# Substitutions in a nanobody modelled against a Hyphomicrobiales transmembrane protein

The nanobody covers a surface of strands and connecting loops on a transmembrane protein from Hyphomicrobiales, where exposed backbone lies among charged and hydrophobic side chains. All structures and binding effects described here are computed, and none is measured.

Target sequence: MWRGSANIGLMCIGLLYLTAEVQGQAMTPMRGEITSYADEFAVRVAPHNPYRHRIEVAIRVYDEKFRPIRARVSDSRIGLAGGATRRVLVIVPFEGTRNRRVRICAESIPYPKATTRIRAQICGRFMARRVQ

Starting nanobody: QVKLEESGGGSVQTGGSLRLTCAASGRFIELIDLGWFRQAPGKEREFVSGINAVTNKKGYADSVKGRFTISRDNAKNTVDLQMNSLKPEDTAIYYCAAVVVVIDDGKITSKQYWGQGTQVTVSS

Backbone model:
Amino acid sequence: MWRGSANIGLMCIGLLYLTAEVQGQAMTPMRGEITSYADEFAVRVAPHNPYRHRIEVAIRVYDEKFRPIRARVSDSRIGLAGGATRRVLVIVPFEGTRNRRVRICAESIPYPKATTRIRAQICGRFMARRVQ
Amino acid sequence: QVKLEESGGGSVQTGGSLRLTCAASGRFIELIDLGWFRQAPGKEREFVSGINAVTNKKGYADSVKGRFTISRDNAKNTVDLQMNSLKPEDTAIYYCAAVVVVIDDGKITSKQYWGQGTQVTVSS
Repeated sequence: MWRGSANIGLMCIGLLYLTAEVQGQAMTPMRGEITSYADEFAVRVAPHNPYRHRIEVAIRVYDEKFRPIRARVSDSRIGLAGGATRRVLVIVPFEGTRNRRVRICAESIPYPKATTRIRAQICGRFMARRVQ
Repeated sequence: QVKLEESGGGSVQTGGSLRLTCAASGRFIELIDLGWFRQAPGKEREFVSGINAVTNKKGYADSVKGRFTISRDNAKNTVDLQMNSLKPEDTAIYYCAAVVVVIDDGKITSKQYWGQGTQVTVSS
């Protein structure tokens, strides 16, 4: 079963798709709107390993154009046993803005010893607003 | 649902001090921020001070910097506002506010909750 690359509609061809998306959710939450009373905001994300084997997951933070953002991440690289999930704290400064839109991504190479290595990236999108 | 209970308001003379306390209780996934807003007669509600419960970063409105100090008890979900060097311009209803994580339609967001307010009156 291909994850992600079998973005076959729902189900069907059609059918089967039982879909990787249903089983293969790799991080939660995938969306959020955050209000903060301070010059930074925090989001807890929970990357999940949908495979039966161990993978290493990196947590990275980007802007809307996928440019890296300076952020503090409690565990930026984690090993996840098959089926495991782990909560990670991400802290992002506003750097003088009142609103900030970010992507928080879980990134891995699920089969690192394969002849062709596929990089997986699943990103949540978050909008934060500073009250002051 | 989150419940916010304020205490400590009252009347003082110019130059006096008051300490406000707010306790947050109820059912919620995670408390993100606690803070204080105020509303003077005829004015819109304005931010006074807040503290992030996860990072412990504090924020203050310019009009209160150096005179007001916010503090939090990490164990109790409470926040205090120490108000020193009070001026008649500080007269207002002071509202505790909180930001908590909620789930809405499968999405994690934050939501702001309000206390009922406590009157602070600073006389000449």

Numbering is sequential along each chain and follows no antibody scheme. Each variant substitutes residues in the baseline, the best binder so far, and is compared with it.

Variant 1. G35->D (CDR1) replaces a glycine at the edge of target Y37, and A97->L (CDR3) an alanine packed against that tyrosine. Predicted affinity falls sharply, and no reliable pose emerges. Both side chains grow, so crowding around the tyrosine is plausible.

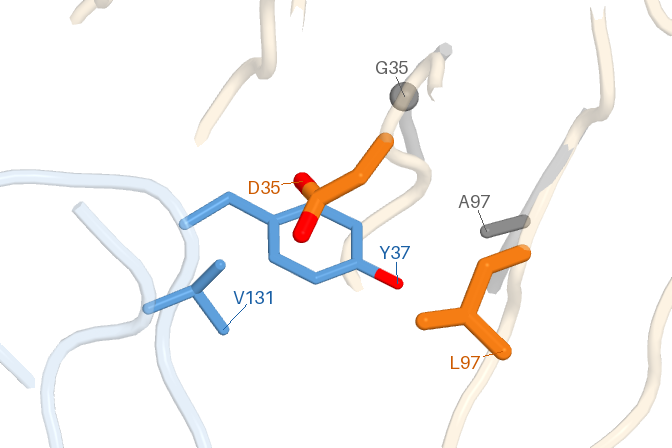
G35->D and A97->L near target Y37 and V131, overlaid on the baseline pose, with old side chains gray, new ones orange and target residues blue. In every panel, a dashed line is a polar contact in that particular model; some don't hold up in repeat predictions, and the text doesn't count them.

Variant 2. D33->I (CDR1) replaces an aspartate that rests on target S36 and Y37 and hydrogen-bonds to the Y37 backbone. K57->Y (CDR2) replaces a lysine lying against target A38 and E40. The pair likely disfavors complex formation strongly. The pose becomes uncertain, perhaps because isoleucine cannot supply the hydrogen bond or because a positive charge near target E40 is lost.

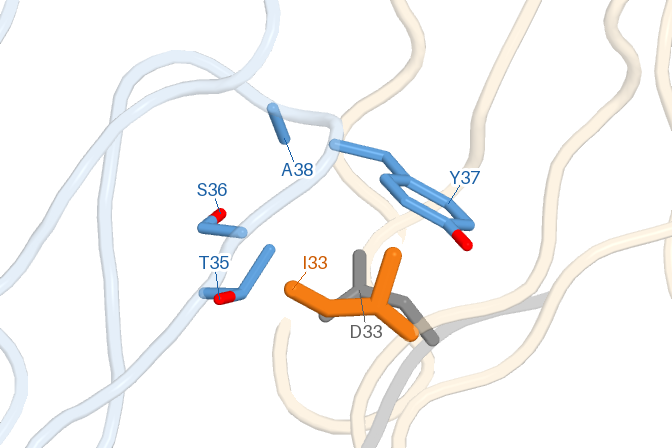
D33->I overlaid on the baseline pose, beside target T35 to A38.

Variant 3. The binder is changed by L34->S (CDR1) and A98->G (CDR3), where both original residues only graze target Y37. Severe impairment of binding is predicted, with no dependable pose. Such slight contacts do not explain this, although smaller side chains might undermine the nanobody's own packing.

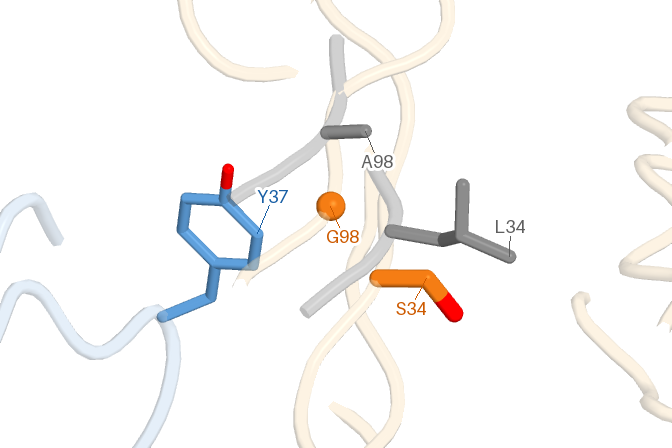
L34->S and A98->G with target Y37.

Variant 4. D33->W again replaces the aspartate bonded to the target Y37 backbone. S110->T (CDR3) alters a serine that pairs backbone to backbone with target E33 and also hydrogen-bonds to the main chain of E33 and T35. Modelled affinity drops far below baseline, and the binder has no trustworthy placement. A bulky indole or an added methyl group may disturb these close polar contacts.

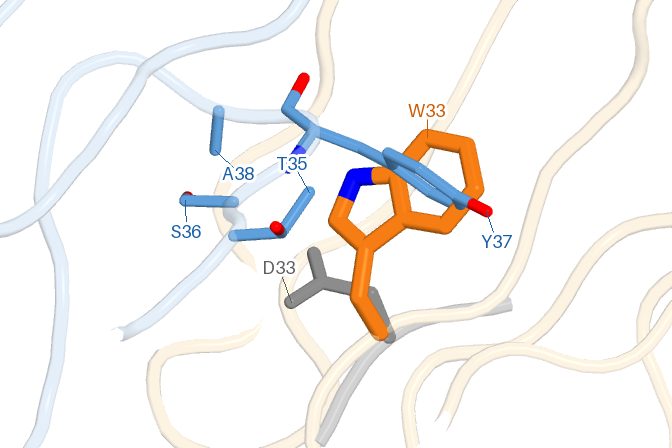
D33->W overlaid on the baseline pose, beside target T35 to A38.

Variant 5. G50->D and I51->L alter neighboring CDR2 residues that lie just within reach of target Y37. Together they likely disfavor complex formation by a wide margin. The pose is unresolved, and a carboxylate beside the aromatic ring, where glycine left room, is one possible cause.

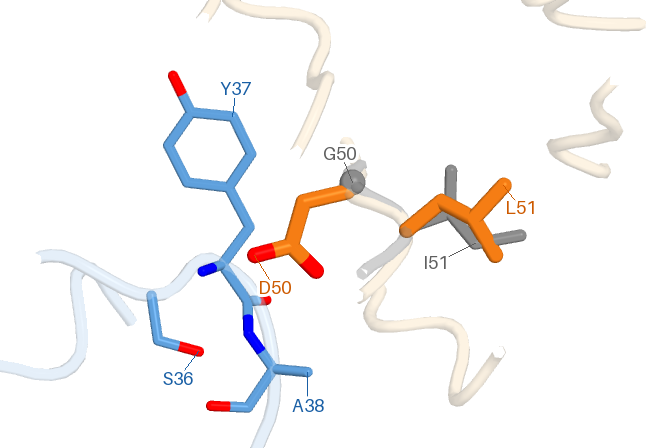
G50->D and I51->L overlaid on the baseline pose, near target S36, Y37 and A38.

Variant 6. D33->G removes the side chain bonded to the target backbone, while G50->W puts a large ring at the margin of target Y37. What follows in the prediction is a major impairment of binding. No convincing pose remains, which could reflect the missing hydrogen bond, crowding by tryptophan, or both.

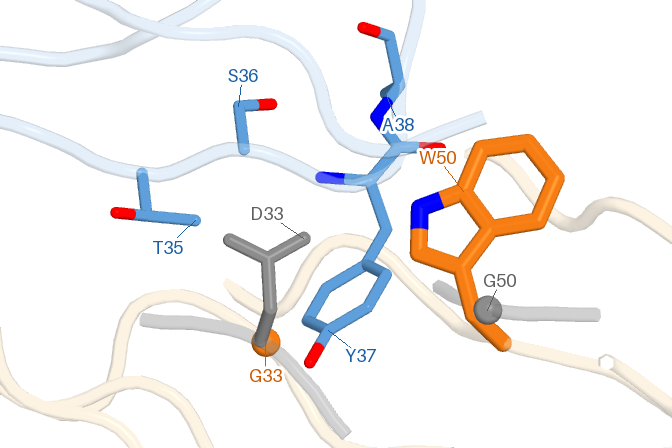
D33->G and G50->W with target T35 to A38.

Variant 7. D33->N turns the aspartate at target S36 and Y37 into an amide, and I108->L (CDR3) reshapes a side chain resting on target P29. The pair raises predicted affinity and becomes the baseline. Binder N33 hydrogen-bonds to the backbone of target T35 as well as Y37, plausibly because an amide can both donate and accept. Binder L108 keeps the proline contact and pairs its backbone with target R31 and E33. These gains apparently outweigh lost packing by binder F37, A97 and V99, but neither substitution can be credited alone.

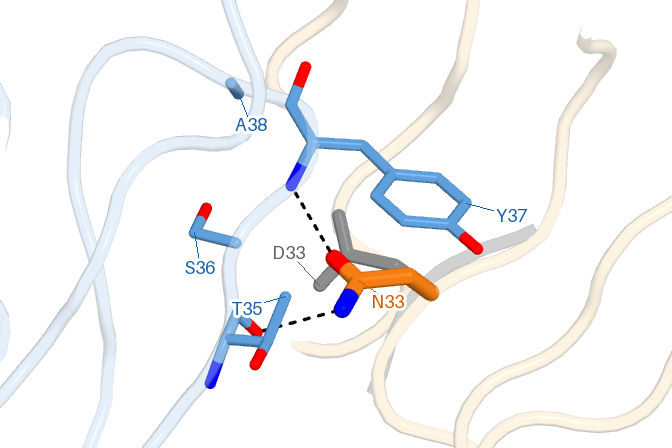
D33->N with target T35 to A38.

Variant 8. I32->T (CDR1) replaces an isoleucine that brushes target T35, and Q112->E (CDR3) a glutamine hydrogen-bonded to target Y37. The pair likely favors complex formation, and both are carried forward. Binder E112 forms a salt bridge with target R129, while T32 has no persistent contact. Binder F37 and V99 regain packing on target V131 and T35, respectively, and binder S110 pairs with the target E33 backbone, though binder T55 loses its hydrogen bond to target E40. The new charge pair is a plausible contributor, but is not tested alone.

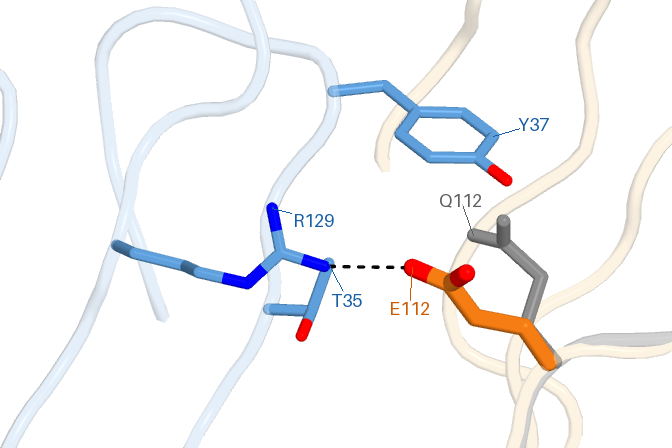
Q112->E with target T35, Y37 and R129.

Variant 9. E30->W (CDR1) replaces a glutamate salt-bridged to target R44, and L108->I reverts the leucine that lies on target P29 and pairs with R31 and E33. Binding is predicted to be impaired. Binder W30 finds no stable partner, and S110 loses its backbone pairing with target E33. Binder I108 keeps the leucine's contacts and adds target F126, so that position's backbone bonds do not require leucine. The lost interactions may contribute to the decline.

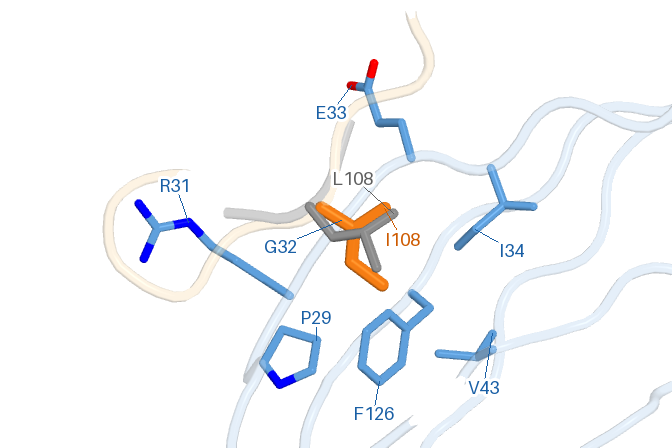
L108->I with target P29, R31 to I34, V43 and F126.

Variant 10. G35->F and G106->Y (CDR3) replace glycines that skim target Y37 and target P29 to R31, respectively. Computed affinity is greatly lowered, and no credible pose is found. Position 35 may again lack room, or CDR3 may need the flexibility of glycine.

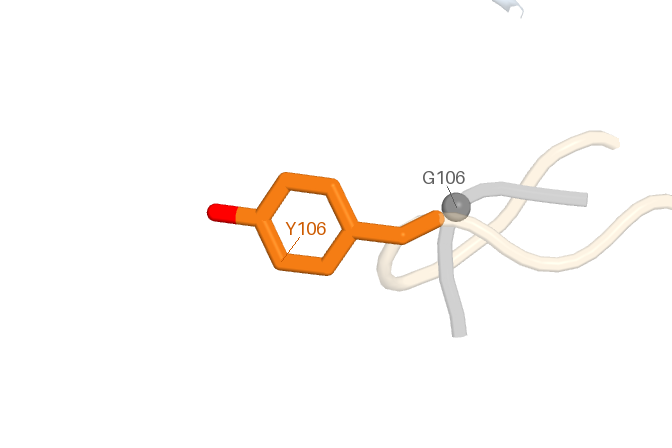
G106->Y overlaid on the baseline pose, with no target residue close enough to be drawn.

Variant 11. G50->L enlarges the glycine bordering target Y37, and L108->G removes the side chain on target P29. The pair likely weighs heavily against complex formation, leaving the pose undefined. Every larger residue tried at 50 accompanies a steep loss, suggesting limited space, though glycine at 108 could also loosen the backbone pairing.

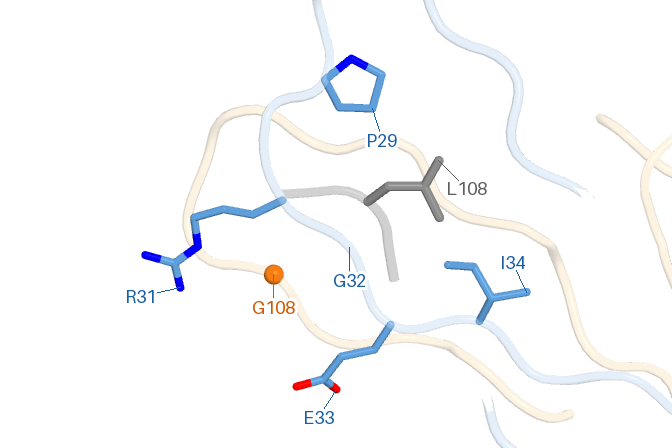
L108->G overlaid on the baseline pose, beside target P29 and R31 to I34.

Variant 12. The binder is changed by K57->Y, at the lysine against target E40, and T109->R (CDR3), at a threonine in marginal contact with target E33. The expected result is a large impairment of binding. Binder Y57 still lies on target E40 and R109 remains peripheral, but binder N52 loses its hydrogen bonds to target S36 and the E40 backbone. As in variant 2, tyrosine may suit this acidic spot less well than lysine.

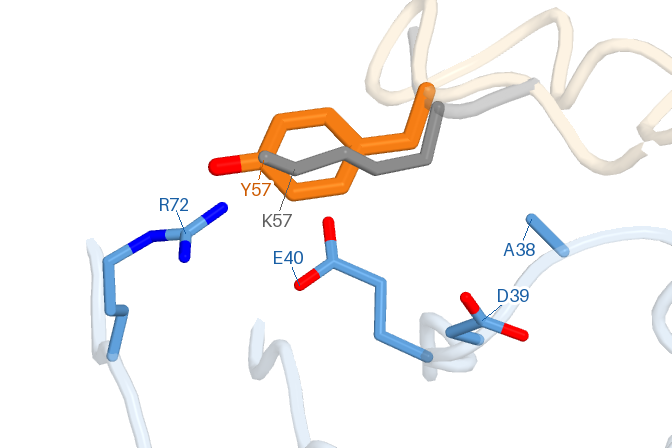
K57->Y with target A38, D39, E40 and R72.

Variant 13. I51->A and A97->D replace residues that now touch target Y37 only lightly. They lower predicted affinity steeply, and no reliable complex forms in the model. Aspartate, like leucine earlier, may be too large for position 97, while alanine at 51 could weaken support for CDR2.

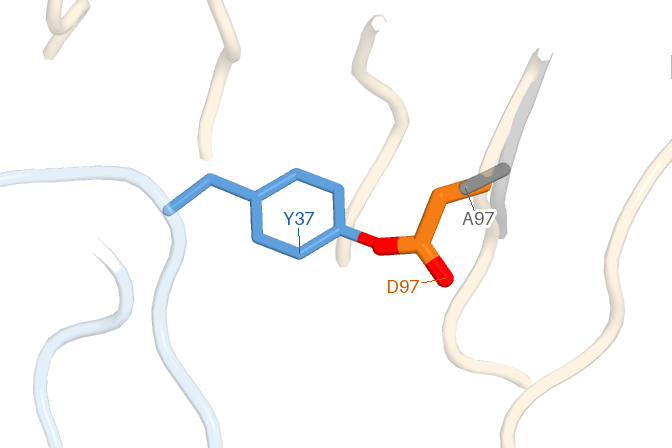
A97->D overlaid on the baseline pose, beside target Y37.

Variant 14. E30->D shortens the glutamate paired with target R44, and E112->F replaces the one paired with target R129. The combination likely leaves complex formation about unchanged and is not retained. Both salt bridges disappear, as does the backbone pairing of binder S110. However, binder F112 packs against target T35 and Y37, the binder A97 backbone hydrogen-bonds to target Y37, and binder I103 reaches target P29. These contacts may offset the losses, so neither bridge appears indispensable.

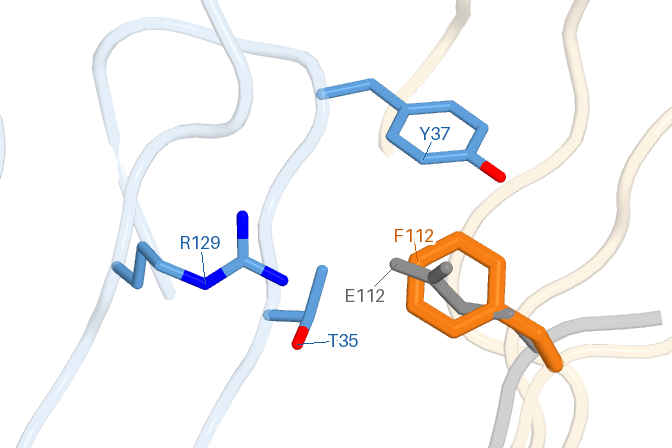
E112->F with target T35, Y37 and R129.

Variant 15. G59->D (CDR2) replaces a glycine on the fringe of target Y37 and A38, and L108->Y the leucine on target P29. Essentially no net effect on binding is predicted, and the baseline stands. Binder D59 forms a salt bridge with target R130, while Y108 keeps the earlier contacts and extends to target I34 and V43. The contacts do not explain why these additions bring no gain.

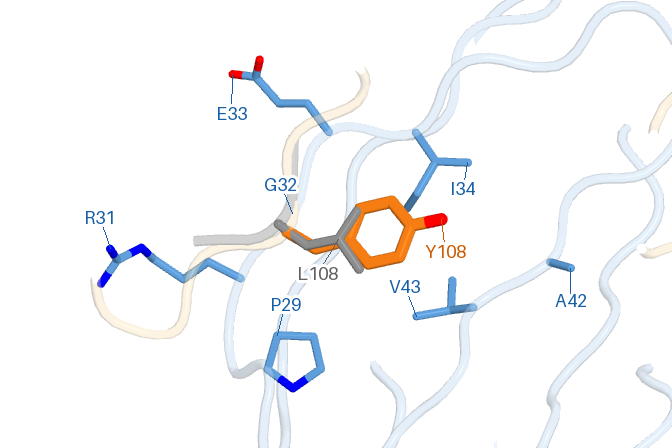
L108->Y with target P29, R31 to I34, A42 and V43.

The best design is variant 8, which carries I32->T, D33->N, I108->L and Q112->E. It has a confidently modelled interface and is predicted to bind far better than the starting nanobody.

Final sequence: QVKLEESGGGSVQTGGSLRLTCAASGRFIELTNLGWFRQAPGKEREFVSGINAVTNKKGYADSVKGRFTISRDNAKNTVDLQMNSLKPEDTAIYYCAAVVVVIDDGKLTSKEYWGQGTQVTVSS

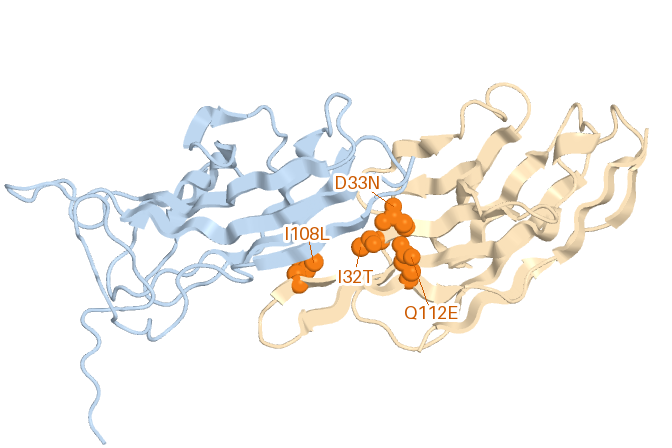
The final complex, with the target pale blue, the binder pale orange and side chains that differ from the start shown as orange spheres.

The predictions favor a binder that satisfies the target's exposed backbone from R31 to Y37 and surrounds its Y37 ring. Among the residues tried, this means asparagine at binder position 33, serine at 110, and leucine or tyrosine at 108 to cover target P29. Binder F37, F47 and V99 provide nonpolar packing around the tyrosine, while N52, V54, T55 and K57 cover the stretch from target S36 to A42. Glutamates at binder 30 and 112 complement target R44 and R129, although aspartate and phenylalanine there are tolerated together.

The predictions disfavor enlarging binder G35, G50 or A97 near target Y37, placing a hydrophobic residue or glycine at 33, and using tyrosine at 57. They also suggest caution in altering lightly contacting residues such as binder L34, I51, A98 and G106. Because substitutions always come in pairs, each of these preferences remains an inference.